The target was a winged helix-turn-helix transcriptional regulator from Mucilaginibacter.

Target sequence: MAQKKTEEFSYPDQFISDVSIALSHPGRISIIRIIARKPGITTGELVEFLPFAQSTVSHHLKELIKTELISVSIDGKRSLYTLNENMWSRFARHYGRLVEELGIPDSHEAEPEQH

Starting binder sequence: HPDRRRIEELTAEAERIIDQVKALDAQEPDGPGGAYRQRKRRAERVVAYIDTAEELQKEGKRQGVDLDPVVAALLRRAKDANFSQ

Computed backbone of the complex, before any changes:
Amino acid sequence: MAQKKTEEFSYPDQFISDVSIALSHPGRISIIRIIARKPGITTGELVEFLPFAQSTVSHHLKELIKTELISVSIDGKRSLYTLNENMWSRFARHYGRLVEELGIPDSHEAEPEQH
Amino acid sequence: HPDRRRIEELTAEAERIIDQVKALDAQEPDGPGGAYRQRKRRAERVVAYIDTAEELQKEGKRQGVDLDPVVAALLRRAKDANFSQ
């Protein structure tokens, strides 16, 4: 009997986990912020903004590509990077649902009763 | 000595990875969550291609070999496989 789905974690939990691993390095967060401001940036251009050697930047980019948080377009001998907006929206939705399910009140919103 | 052999091996590996991406795109996802797992496998193959292409460029530079025809052929095949997604 090939029962694969009943023993696997749910898609939202798997997705949150995979994205969390990709975001577990502050250098990758910095790369994401730069790509957001400069869509189509190359690896060589990214190196100019970061305290990393080009090989380290390339490694970080590959980690982000594995989760599809960024998209790569190959133009001749260059790789061009953009944010994958659909994937970011999906992560925000699933992560937001997780936080809502925890039932944690927002303490600054819970105190004020004015709107 | 087999300097040309290394370039040929890397080129064949890049071509094999392109074919793996095409094969993944032709498969139907397997059950709930299968679409996500298939996209993950696809993204891992794209990264493997990038790694191999970087090694190929490094080897060509080290040997002083003109790789433009090899790179052009690989790019055409990668565009046919829609790698930019």

All structures and binding outcomes described here were computed, and none was measured.

## Round 1: Position 50

The first swap changed isoleucine 50 to histidine in the binder's second helix, where Ile50 rested against Val72 on a target strand. Computed binding went down sharply, and Ile50 stayed. The variant could not be placed reliably on the target, but a polar ring was probably a poor partner for the nonpolar valine.

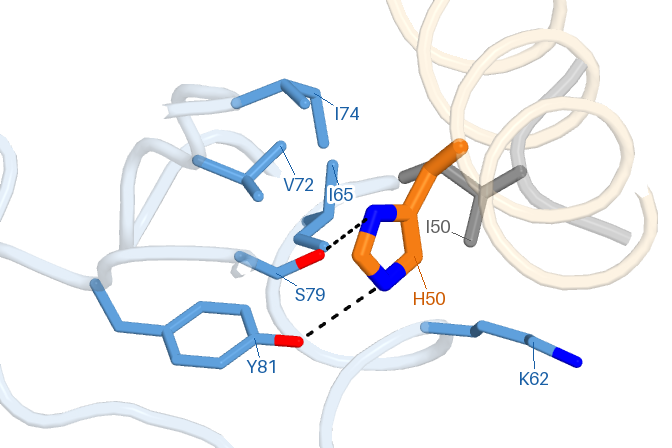
Isoleucine 50 to histidine near target Ile65, Val72 and Ile74, with the old side chain gray, the new one orange and target residues blue. Throughout, dashed lines are the polar contacts of just the one model drawn; a bond that most other predictions lack is treated as absent in the text.

## Round 2: Positions 36 and 49

This round changed tyrosine 36 to leucine and tyrosine 49 to methionine, both in helix 2. Tyr36 lay against target Tyr11, Gln14 and Phe15 and hydrogen-bonded to Asp18, while Tyr49 touched target Ile74. The variant was a poorer predicted binder and was set aside. Its position on the target was uncertain. Losing either aromatic ring, or the hydroxyl of Tyr36, could have been responsible.

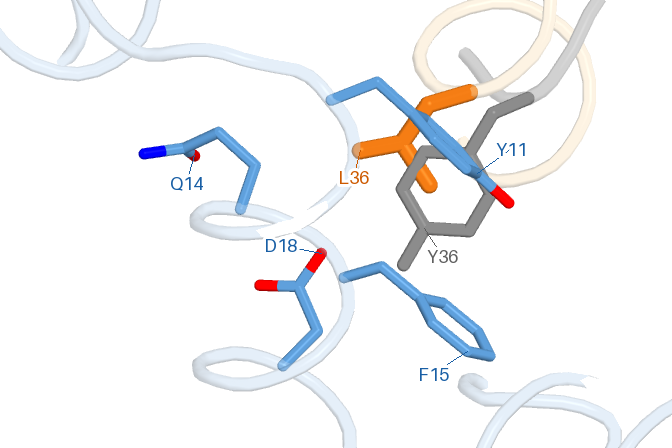
Tyrosine 36 to leucine, with target Tyr11, Gln14, Phe15 and Asp18.

## Round 3: Positions 47 and 54

Valine 47 to glutamine was paired with glutamate 54 to leucine. In helix 2, Val47 nestled among target Lys62, Ile65 and Lys66, and Glu54 formed a salt bridge with that same Lys62. Predicted affinity was far lower, so neither swap was kept. No dependable complex emerged. The pair put a polar group in a nonpolar contact and removed a charge pair, and either change may have been costly.

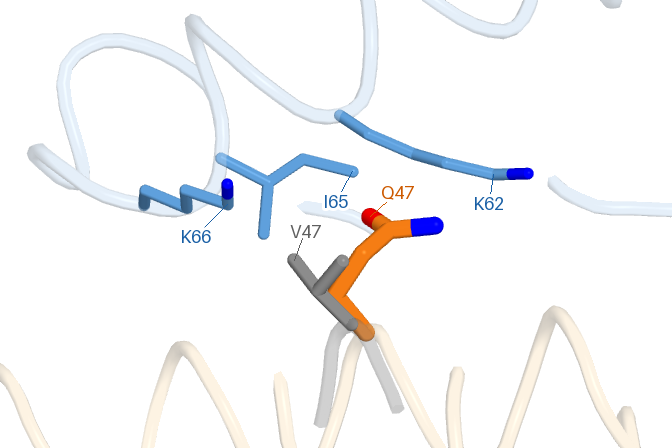
Valine 47 to glutamine, laid onto the earlier design's pose beside target Lys62, Ile65 and Lys66.

## Round 4: Position 40

Changing lysine 40 to arginine altered a helix 2 residue that formed a salt bridge with target Asp18. Computed binding was essentially unchanged, and the best design so far retained Lys40. Arg40 preserved the bridge, lay snugly against Asp18 and hydrogen-bonded to the backbone of target Lys66. These extra contacts brought no evident benefit, suggesting that the shared positive charge was what mattered.

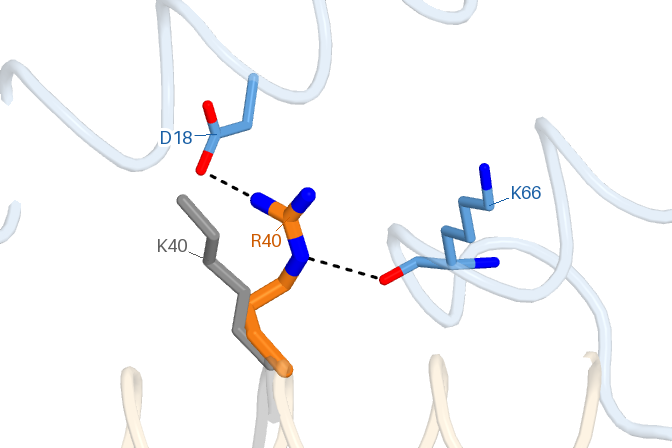
Lysine 40 to arginine, with target Asp18 and Lys66.

## Round 5: Position 39

Next came arginine 39 to asparagine in helix 2. Arg39 leaned on Glu68 in a target loop and formed a salt bridge with it, although it also sat near the positive charge of target Arg90. The variant underperformed in silico and was dropped. Its contacts could not be assigned with confidence, but losing the bridge and the long side chain plausibly outweighed any relief from repulsion.

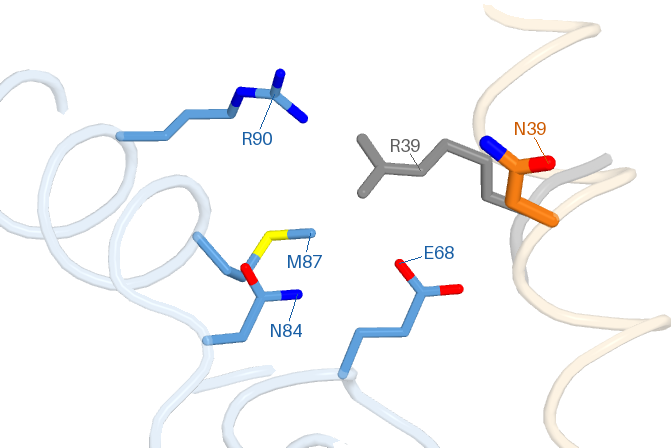
Arginine 39 to asparagine, with target Glu68, Met87 and Arg90.

## Round 6: Position 43

Swapping alanine 43 to glycine removed a methyl group that touched target Lys66 from the middle of helix 2. This was expected to reduce affinity greatly, and Ala43 remained. No reliable bound structure was obtained. Glycine offers no side chain for packing and tends to destabilize helices, so the loss may have extended beyond the local contact.

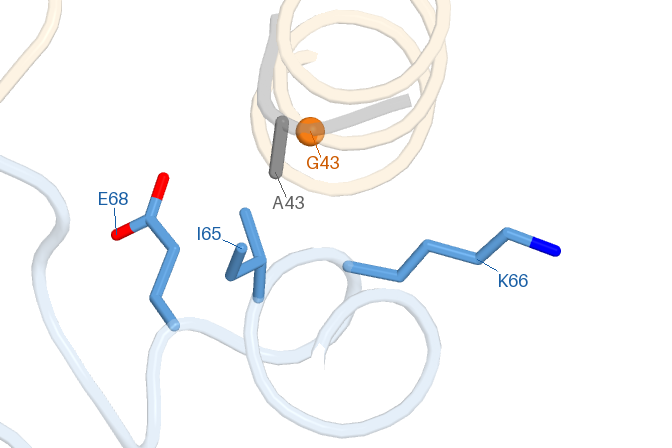
Alanine 43 to glycine, with target Ile65, Lys66 and Glu68.

## Round 7: Position 54

A single swap, glutamate 54 to tyrosine, replaced a salt-bridge partner of target Lys62. Predicted affinity was lower than for the best design so far, which kept Glu54. The binding geometry was unresolved. Tyrosine can form hydrogen bonds, but its neutral hydroxyl was probably no substitute for a carboxylate beside lysine.

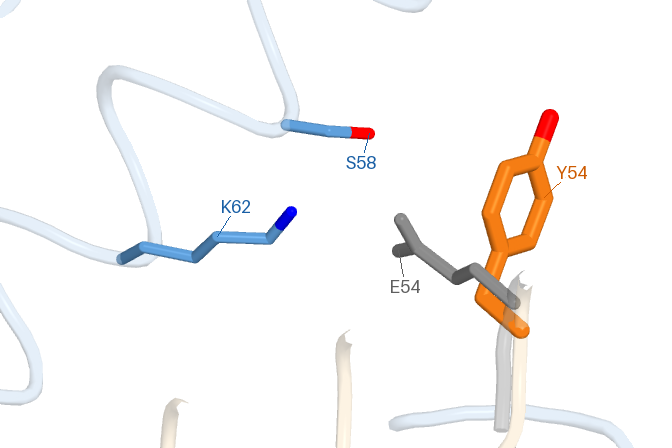
Glutamate 54 to tyrosine, with target Ser58 and Lys62.

## Round 8: Position 36

The swap of tyrosine 36 to arginine replaced the ring that met Tyr11, Gln14, Phe15 and Asp18 on a target helix. The result was a much poorer predicted binder, and it was discarded. Arginine might in principle have paired with Asp18, but no trustworthy arrangement was found. The partly aromatic patch seemed to prefer tyrosine, a reading also consistent with round 2.

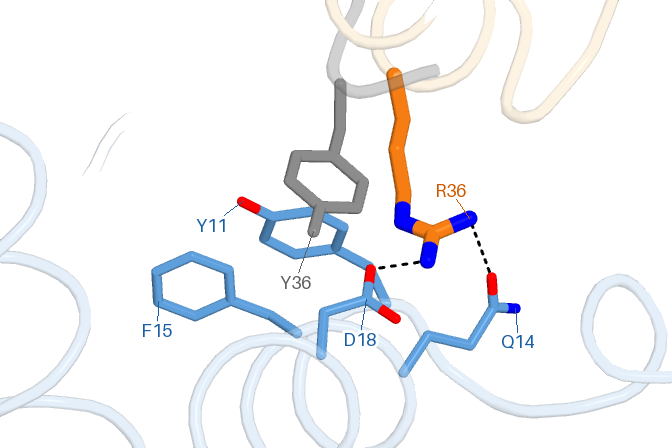
Tyrosine 36 to arginine, with target Tyr11, Gln14, Phe15 and Asp18.

## Round 9: Positions 39 and 40

Two neighbors changed together, arginine 39 to aspartate and lysine 40 to threonine. The old residues formed salt bridges with target Glu68 and Asp18, respectively. Computed binding went down steeply, and both were retained in their original form. The new contacts were uncertain. Removing both positive charges and placing an acid near Glu68 likely spoiled the electrostatic match, though the share of each swap was unknown.

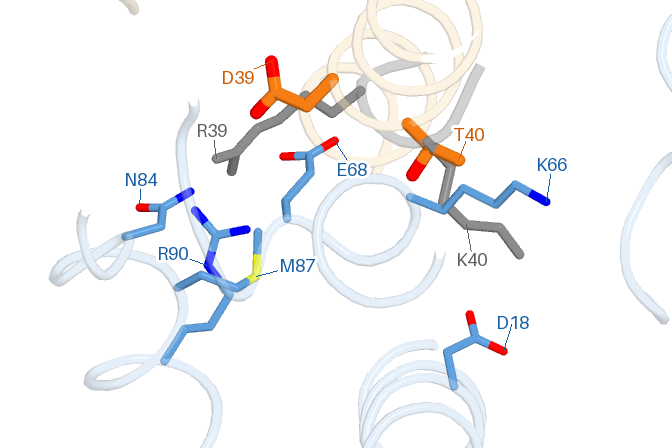
Arginine 39 to aspartate and lysine 40 to threonine, with target Asp18, Glu68 and Arg90.

## Round 10: Position 54

Glutamate 54 to phenylalanine again replaced an acid paired with target Lys62. This variant underperformed in silico by a wide margin and was not carried forward. It had no well-defined placement on the target. As with leucine and tyrosine here, the lost negative charge offered a likely explanation.

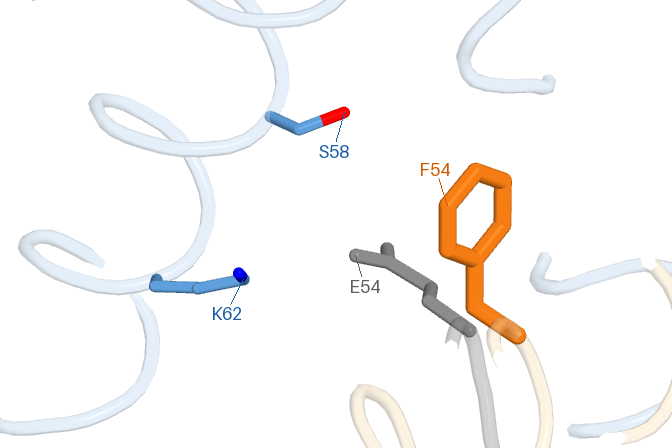
Glutamate 54 to phenylalanine, with target Ser58 and Lys62.

## Round 11: Position 32

Near the start of helix 2, proline 32 to glutamate changed a residue that had no persistent contact with the target. Predicted affinity was higher, and the variant became the best design so far. Glu32 reached target Tyr11, extending the patch used by binder Tyr36. It formed no salt bridge, so the gain may have come from added packing or from releasing proline's constraint on the backbone.

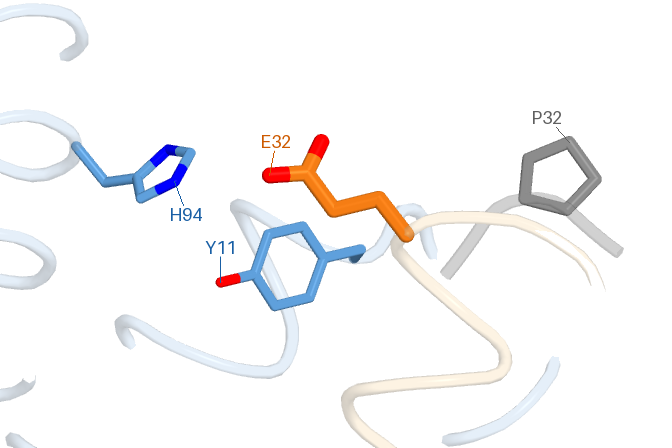
Proline 32 to glutamate, with the old binder laid onto the new pose near target Tyr11 and His94.

## Round 12: Positions 50 and 78

This round combined isoleucine 50 to leucine with alanine 78 to leucine. Ile50 touched target Val72, whereas Ala78, in helix 3, made no lasting target contact. The pair outperformed the best design so far in silico, and both swaps were carried forward.

Leu50 only grazed target Ile65 and Ser79, and Leu78 had no consistent target partner. Elsewhere, binder Asp68 and Leu75 settled against target Lys77, while binder Tyr49 lost contact with target Ile74. The new side chains' own contacts did not explain the gain. A small shift in fit was possible, but neither swap could be credited alone.

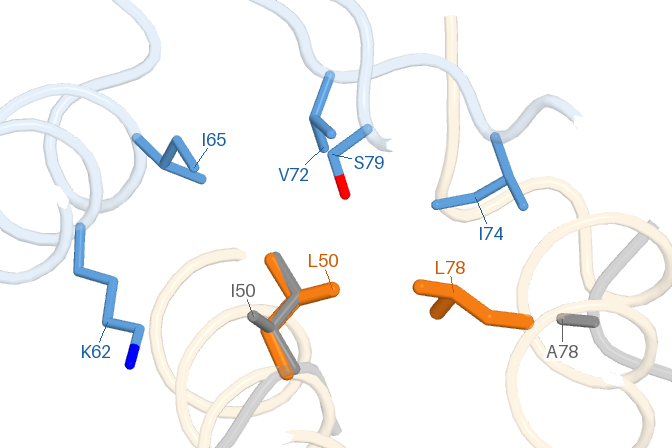
Isoleucine 50 to leucine and alanine 78 to leucine, with target Ile65, Val72, Ile74 and Ser79.

## Round 13: Position 39

Arginine 39 to tyrosine replaced the residue that still bridged to target Glu68 near target Arg90. The swap was expected to reduce affinity severely, so Arg39 stayed. Although the complex was too uncertain to interpret, tyrosine could not have supplied the salt bridge, and its rigid ring may also have fitted poorly.

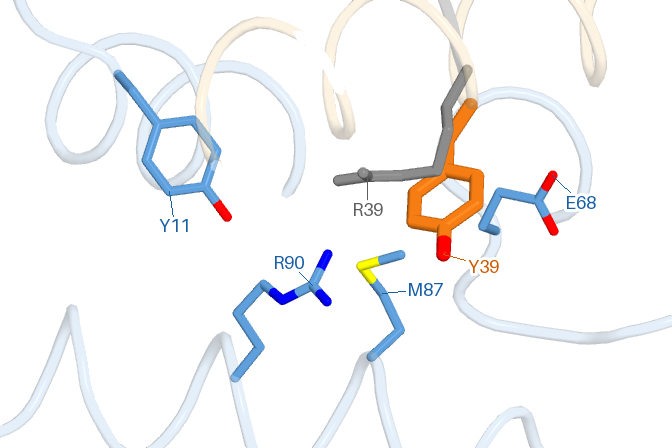
Arginine 39 to tyrosine, with target Tyr11, Glu68, Met87 and Arg90.

## Round 14: Position 53

Alanine 53 to phenylalanine enlarged a helix 2 side chain that had no regular contact with the target. Computed binding went up, and Phe53 joined the best design so far.

The ring lay against Lys77 in a target loop, probably along the nonpolar part of the lysine. Binder Val46, Tyr49 and Val71 gained contacts with target Ile65, Ile74 and Lys77, respectively. Binder Asp68 and Leu75 gave up their packing against Lys77, and Leu75 also left Ile74. The larger residue appeared to fill unused space and redistribute the surrounding contacts.

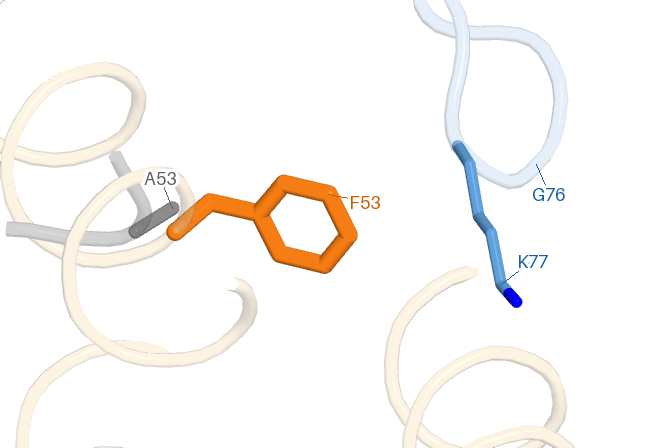
Alanine 53 to phenylalanine, with target Gly76 and Lys77.

## Round 15: Positions 39 and 46

Arginine 39 to glutamine was combined with valine 46 to methionine in helix 2. Arg39 lay against target Glu68 in a salt bridge, and Val46 touched target Ile65. The variant was a poorer predicted binder, and neither swap was adopted.

Gln39 still touched Glu68 and hydrogen-bonded to target Arg90, while Met46 reached target Ile65 and Val72. However, the bridge was gone, as were the contacts of binder Phe83 and Ser84 with target Ile74. Loss of charge would fit the other results at position 39, although methionine may have contributed.

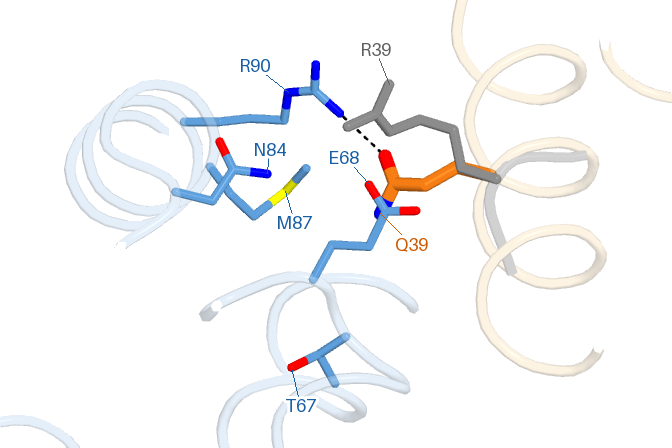
Arginine 39 to glutamine, with target Glu68, Met87 and Arg90.

## Round 16: Position 47

Valine 47 to serine changed the side chain seated among target Lys62, Ile65 and Lys66. Predicted affinity was lower, and Val47 was kept. Ser47 touched only Lys66. Binder Ala43 gained contact with target Glu68, and binder Leu50 with target Lys62 and Val72, but binder Ser84 parted from target Ser73. Together with the glutamine variant in round 3, this suggested that the site preferred a compact nonpolar residue.

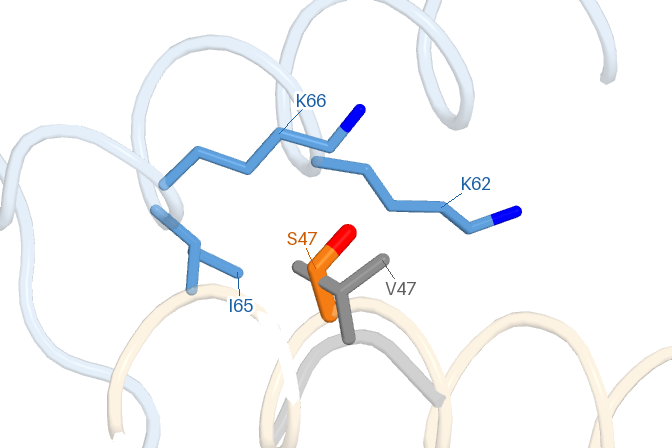
Valine 47 to serine, with target Lys62, Ile65 and Lys66.

## The final design and what the target favored

The best design overall came from round 14. It carried Glu32, Leu50, Phe53 and Leu78 and was a far better predicted binder than the start, with a confidently modelled interface in which Leu78 now touched target Ile74.

Final binder sequence: HPDRRRIEELTAEAERIIDQVKALDAQEPDGEGGAYRQRKRRAERVVAYLDTFEELQKEGKRQGVDLDPVVAALLRRLKDANFSQ

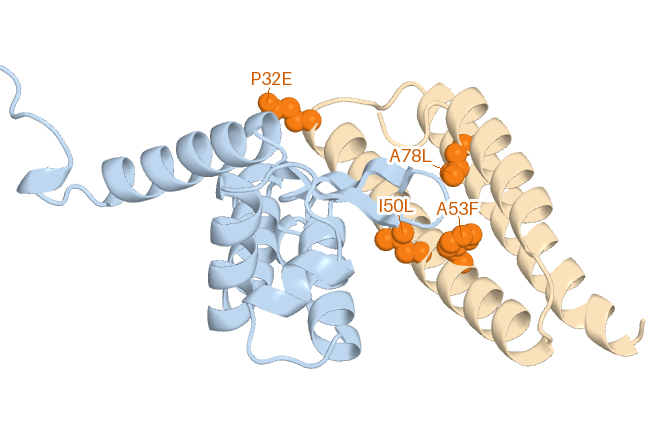
The final complex, with the target pale blue, the binder pale orange and side chains that differ from the start as orange spheres.

The predictions favored an interface carried by helix 2, with charges complementary to the target's. That meant arginine at binder position 39 for target Glu68, lysine or arginine at 40 for target Asp18, and glutamate at 54 for target Lys62, which also paired with the untested binder Asp51. For packing, they favored tyrosine at 36 against target Tyr11 and Phe15, alanine over glycine at 43, and valine at 47 beside target Ile65. Position 50 accepted aliphatic isoleucine or leucine, the latter tried only alongside Leu78.

Predicted gains came from keeping this core while recruiting positions that had made no lasting contact, with glutamate at 32 reaching target Tyr11 and phenylalanine at 53 reaching target Lys77. The predictions argued against trading salt bridges for neutral or aromatic side chains, replacing Tyr36, putting glycine at 43, or placing polar residues at 47 and 50.